Engineer: The site mixes acidic, basic and oily side chains across several helices and a short loop, so a binder has to cover nonpolar surface without burying charges unpaired. The target is a TFIIEalpha/SarR/Rpc3 HTH domain-containing protein, possibly just one domain of it, and the binder is a nanobody.

The target sequence is: MKKLFVKALINVFGMDKEDAVAVARTVENVFDGKEEVEDMSIDKHVRSLFYELHRERLLKLRREEYKKKGKYIRKYYWSFNYEAIREEAYREHKEDEYRIYHRLPESAWLVHSYTT

The starting nanobody is: QVQLQESGGGLVQPGGSLRLSCAASGFSIRLYVMSWVRQAPGEGREWVSYIIVANGDTYYADSVKGRFTIARDNVKNTLYLLMDSLKSDDTAVYYCARLPLVHLGLVNNLNAFVWGQGTQVTVSS

Analyst: Every structure and outcome here is a prediction, and none rests on measured binding. Numbering runs sequentially along each chain, with no antibody scheme.

At the start, the binder's CDR1 lies against target F13, G14, M15 and L49, and reaches the acids D19, E52 and E56. CDR2 meets target K44, H45 and S48, while CDR3 meets target D16 and D19.

Engineer: The first round is R30M, in CDR1. What happens?

Analyst: Predicted binding is weaker. Binder R30 rests against target F13 and E52 and forms salt bridges with E52 and E56. Methionine keeps a long, flexible chain but has no charge to offer those acids, which is the likely cost. The variant cannot be placed reliably on the target, so its own contacts are unknown.

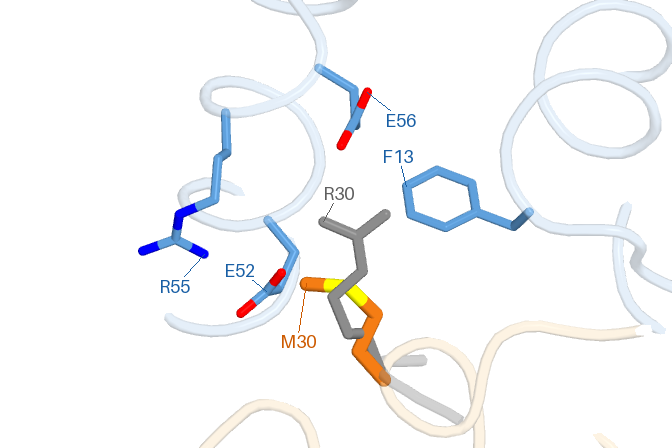
R30M is overlaid on the earlier pose near target F13, E52 and E56, with the old side chain gray, the new one orange and target residues blue. Each close-up shows one of several predicted models, with close polar atoms joined by dashes; the discussion ignores those that don't recur across predictions.

Engineer: What about R30I together with its neighbour, L31H?

Analyst: This pair also weakens predicted binding. Binder L31 sits among target F13, M15, L49 and E52, a largely oily patch that plausibly suits leucine better than the more polar histidine. Isoleucine at 30 cannot form the salt bridges. No dependable pose emerges, and either edit could be responsible.

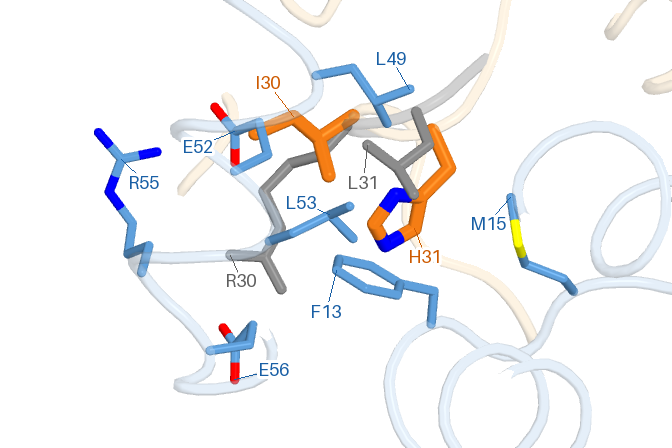
R30I and L31H are overlaid on the earlier pose beside target F13, M15, L49, E52 and E56.

Engineer: How do S28T in CDR1 and A54L in CDR2 fare?

Analyst: They give weaker predicted binding than the start. Binder S28 lies against target F13, with a hydrogen bond between their backbones, and binder A54 touches target S48. Both edits add bulk at existing contacts, so crowding is possible, but there is no trustworthy pose to confirm it.

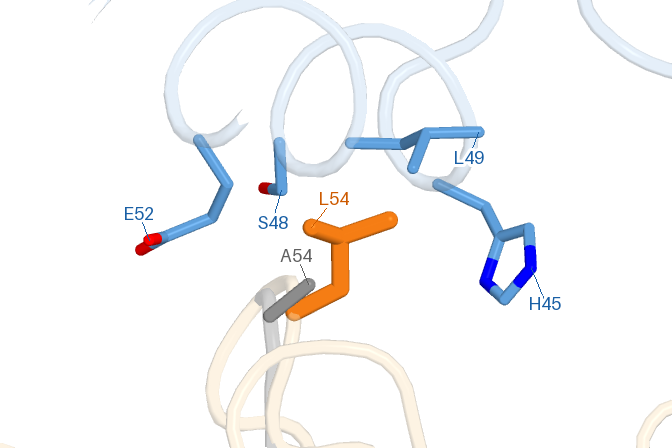
A54L is overlaid on the earlier pose near target H45, S48, L49 and E52.

Engineer: And R30H with V102K, in CDR3?

Analyst: Binding is predicted to be weaker, and the placement is uncertain. Histidine is shorter than arginine and mostly neutral, so it is probably a poor partner for the two target acids. Binder V102 only grazes target A22, and the effect of a lysine there cannot be separated out.

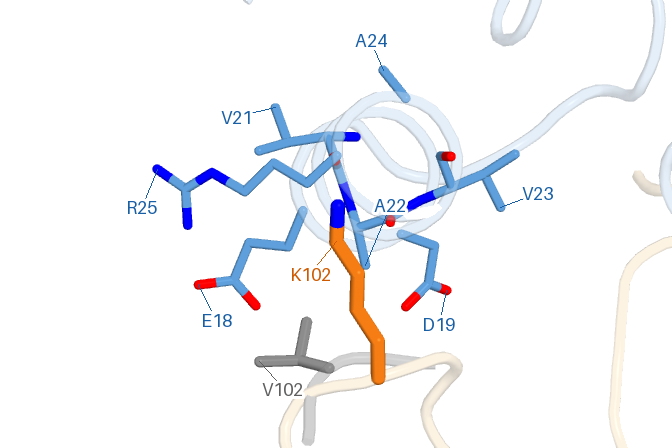
V102K is overlaid on the earlier pose near target D19, A22 and V23.

Engineer: Suppose R30H comes with I52V, in CDR2.

Analyst: Again the prediction is weaker binding, without a reliable pose. Binder I52 makes only glancing contact with target H45, and valine shortens it by a carbon. Losing the arginine is the common thread with the previous round, though neither round isolates it.

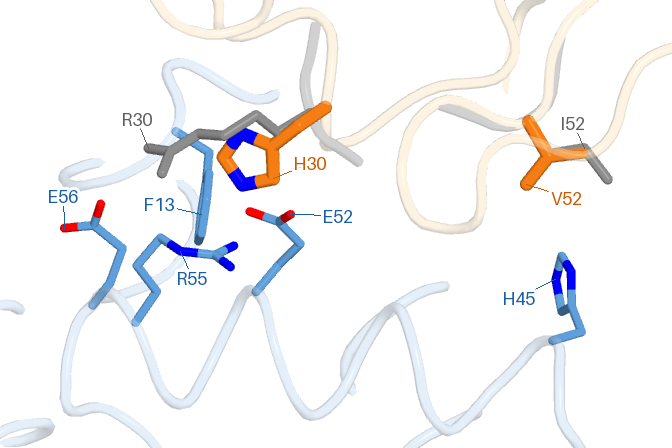
R30H and I52V are overlaid on the earlier pose with target F13, H45, E52 and E56.

Engineer: What do I52Q and A54L do, both in CDR2?

Analyst: They weaken predicted binding, so the start remains the running best. Glutamine puts a polar amide where isoleucine brushes target H45, and leucine replaces a lone methyl beside target S48. The new contacts cannot be assigned. Both variants carrying A54L fall short, which casts suspicion on leucine, but each has a second edit.

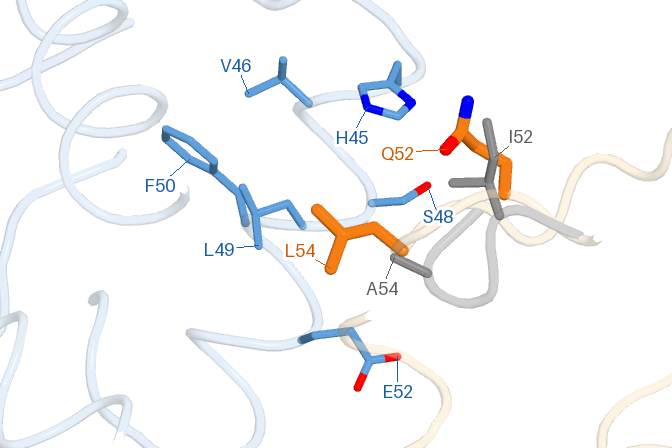
I52Q and A54L are overlaid on the earlier pose near target H45, S48, L49 and E52.

Engineer: Next is G26S in CDR1, with A54V.

Analyst: Predicted binding is much stronger, and both edits enter the running best. Binder V54 keeps alanine's contact with target S48 and adds L49. Binder S26 brushes target G14, as glycine does, and now also target I100. The pose shifts, and binder Y32 gains a hydrogen bond to the backbone of target D16.

Valine may fill space that alanine leaves open without reaching as far as leucine. Serine could also stiffen the loop, however, so the credit belongs to the pair.

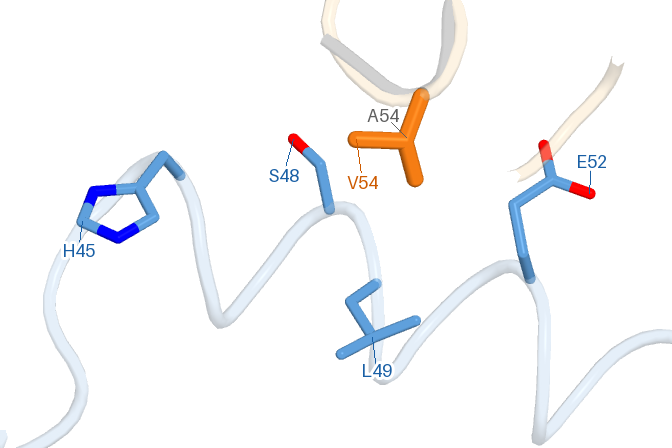
A54V is shown in the new pose, with the old binder overlaid, beside target H45, S48, L49 and E52.

Engineer: On that design, what comes of P100L and F113M, both in CDR3?

Analyst: The result is stronger predicted binding, and both are carried forward. Binder P100 hardly reaches target D19, whereas leucine settles against D19 and V23. Position 113 has no steady target contact before or after.

The pose moves again. Binder I52 now presses on target H45, binder V102 meets target A22, and binder D57 regains the salt bridge to target K44 seen at the start. In exchange, binder F27 leaves target G14, and binder Y32 loses target M15 and its hydrogen bond to the D16 backbone. Leucine's added nonpolar contact is an appealing explanation, but an indirect effect of F113M remains possible.

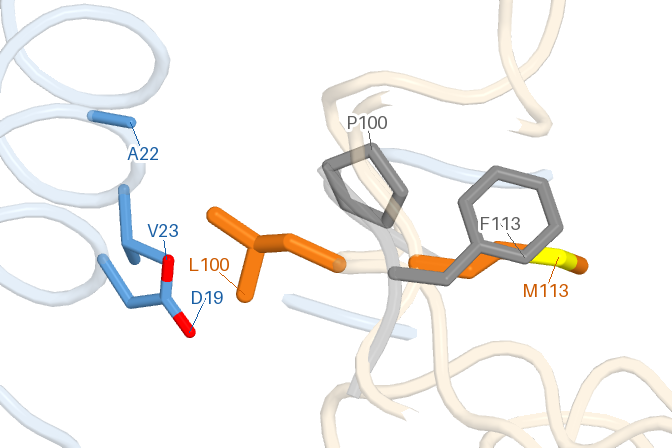
P100L and F113M are shown in the new pose, with the old binder overlaid, along with target D19, A22 and V23.

Engineer: How does S28N with V54I compare?

Analyst: It is far weaker in predicted binding than the running best. Binder N28 only skims target F13 and G14, having lost serine's close contact and backbone hydrogen bond with F13. Binder I54 touches target S48 and E52, where valine at this stage touches S48 alone, but the pose shifts and binder I52 comes off target H45. A backbone bond can depend on whether nearby side chains fit, and either larger residue might disturb that fit.

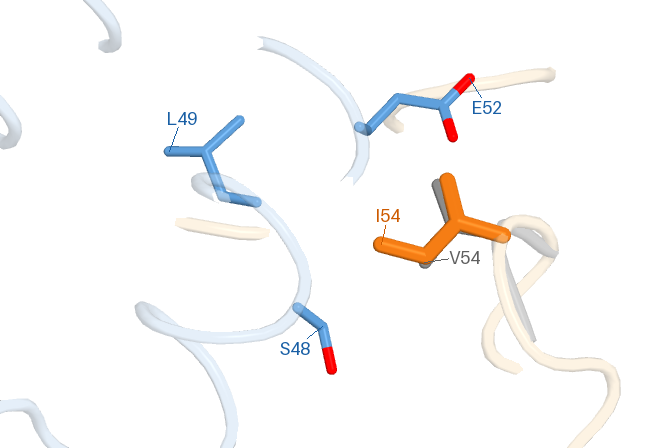
V54I is shown in the new pose, with the old binder overlaid, near target S48, L49 and E52.

Engineer: What about R30N and V102Y?

Analyst: Predicted binding becomes much weaker, with no credible pose. Asparagine is short and neutral, so it cannot reproduce the salt bridges to target E52 and E56. Binder V102 by now nestles against target A22 and T26, where a tyrosine ring may be too large.

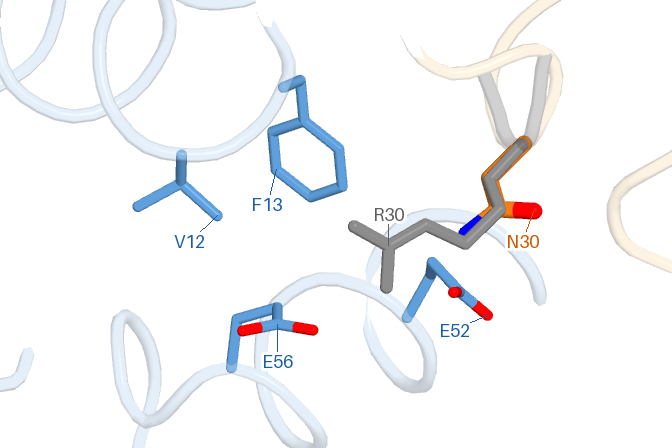
R30N is overlaid on the earlier pose near target V12, F13, E52 and E56.

Engineer: Take L31M with H103I, in CDR3.

Analyst: That combination is predicted to bind much more weakly. Binder M31 keeps target F13, M15 and L49 but loses E52. Binder I103 lies against target V23 and T26, whereas histidine merely grazes A22.

As the pose shifts, binder F27 and Y32 recover target G14 and M15, respectively. However, binder R30 loses its packing against target E52, as do binder I52 against target H45 and binder L100 against target V23. The new contacts seem to come at the expense of more useful ones.

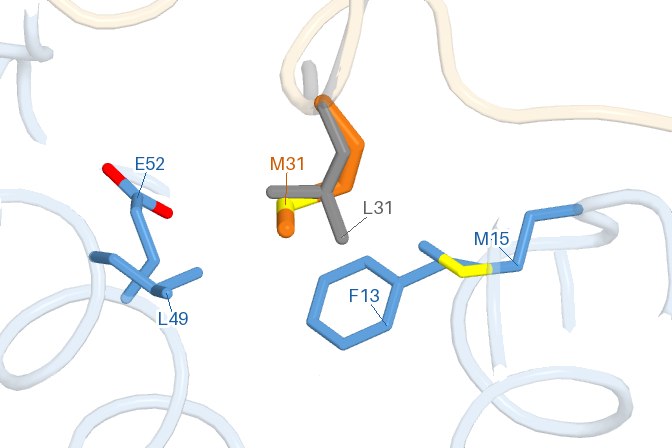
L31M is shown in the new pose, with the old binder overlaid, among target F13, M15, L49 and E52.

Engineer: What does G105D do on its own, in CDR3?

Analyst: It strengthens predicted binding and joins the running best. Neither glycine nor aspartate makes a steady target contact here, so direct contacts do not explain the gain. The pose shifts, and the neighbouring binder L104 comes to rest on target H45. Replacing a flexible glycine may favor a loop shape that presents this leucine, though that is an inference.

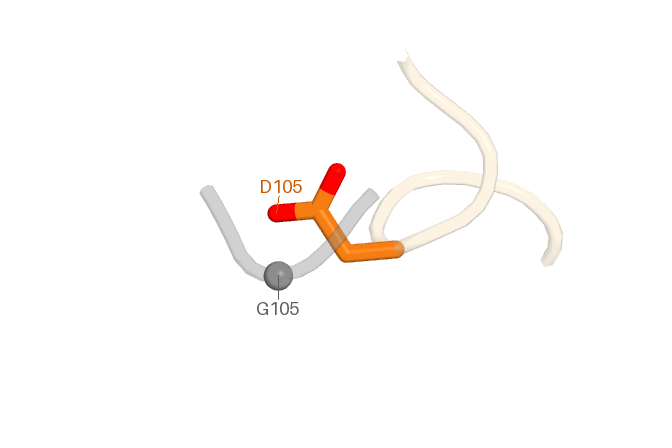
G105D is shown with no target residue near enough to be drawn.

Engineer: And V54K with D57Q, in CDR2?

Analyst: Much weaker binding is predicted. Binder K54 touches target S48 and E52, just as valine now does, but neutral Q57 loses the salt bridge to target K44. In the shifted pose, binder R30 sits close to the like charge of target R55, and binder V102 loses target A22 and V23. Poorer charge matching probably contributes, though the two edits cannot be judged separately.

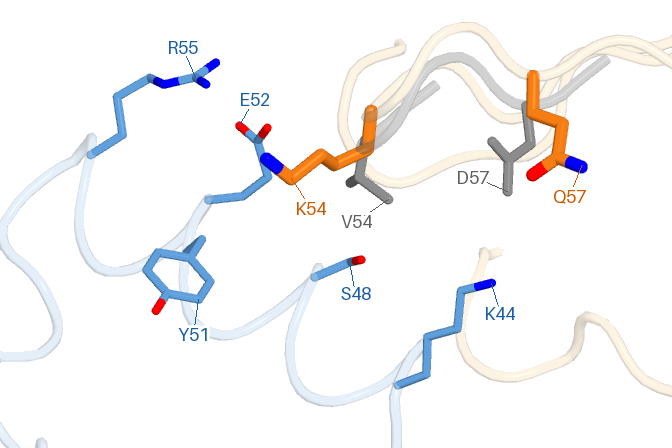
V54K and D57Q are shown with target K44, S48, E52 and R55.

Engineer: What happens with Y32W alone, in CDR1?

Analyst: It makes predicted binding far weaker. Binder Y32 both lies against target D19 and hydrogen-bonds to it. Tryptophan keeps the packing but loses the bond, the pose shifts, and binder R98 loses its salt bridge to target D16. This acidic spot appears to need tyrosine's well-placed hydroxyl, which a larger ring does not replace.

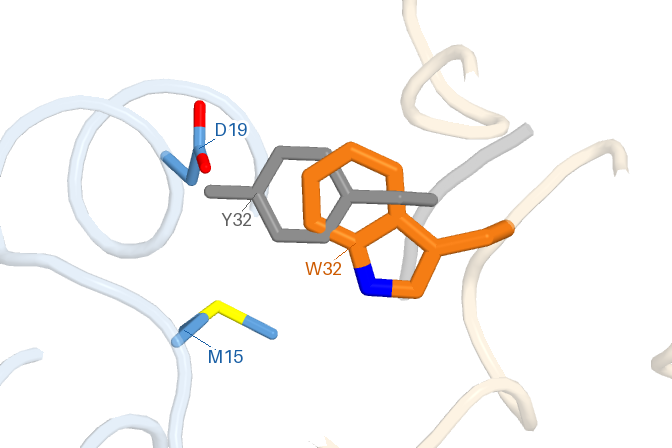
Y32W is shown beside target M15 and D19.

Engineer: How about L31N with D57T?

Analyst: Predicted binding is much weaker here too, and the pose is unresolved. Asparagine brings a polar amide to the position facing target F13, M15 and L49, while threonine removes the charge paired with target K44. Either mismatch could account for the loss.

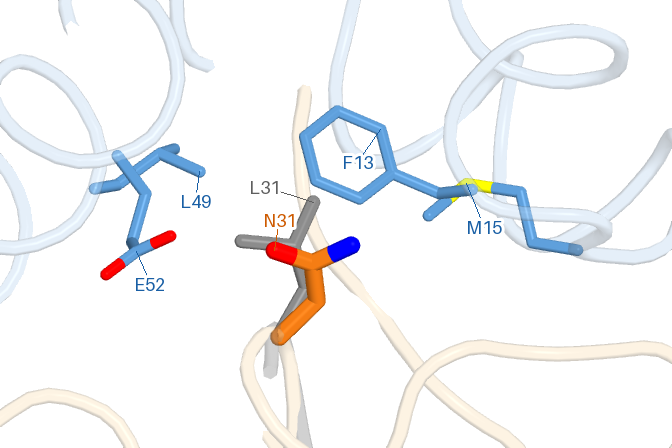
L31N is overlaid on the earlier pose among target F13, M15, L49 and E52.

Engineer: And R30W by itself?

Analyst: The variant is predicted to bind far more weakly. Arginine lies along target F13, E52 and E56 and pairs with both acids. In a shifted pose, tryptophan retains only packing against E52. As with the other replacements here, the result suggests that a side chain needs both reach and positive charge.

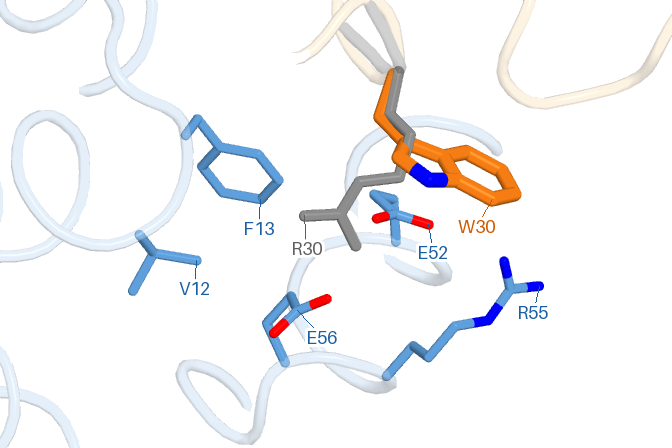
R30W is shown near target F13, E52, R55 and E56.

Engineer: Which design is best overall?

Analyst: It is the one carrying G26S, A54V, P100L, G105D and F113M. Its predicted binding is much stronger than the start's, and its interface is modelled with confidence.

Its sequence is: QVQLQESGGGLVQPGGSLRLSCAASSFSIRLYVMSWVRQAPGEGREWVSYIIVVNGDTYYADSVKGRFTIARDNVKNTLYLLMDSLKSDDTAVYYCARLLLVHLDLVNNLNAMVWGQGTQVTVSS

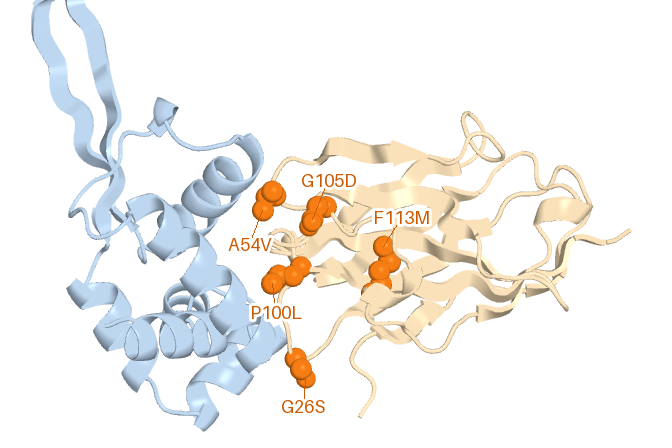
The whole final complex is shown with the target pale blue, the binder pale orange and the side chains that differ from the start as orange spheres.

Engineer: What does this target want from a binder?

Analyst: The predictions favor a closely matched CDR1. Binder R30 supplies a long, positive side chain for target E52 and E56, and binder Y32 supplies a hydrogen bond to target D19. Single edits support both. Paired edits suggest keeping leucine at 31 for target F13, M15 and L49, and a small serine at 28, where the backbones meet.

In CDR2, they favor isoleucine at 52 against target H45, a compact valine at 54 against target S48, and an acid at 57 for target K44. In CDR3, binder R98 pairs with target D16 and D19, while the aliphatic binder residues L100, V102 and L104 cover target A22, V23, T26 and H45 between them. Aspartate at 105 appears to help indirectly.

The predictions argue against removing the charge at 30 or trading tyrosine for tryptophan at 32. With less certainty, because those edits come in pairs, they also disfavor polar residues or methionine at 31, larger residues at 28 or 102, anything bigger than valine at 54, and a neutral residue at 57.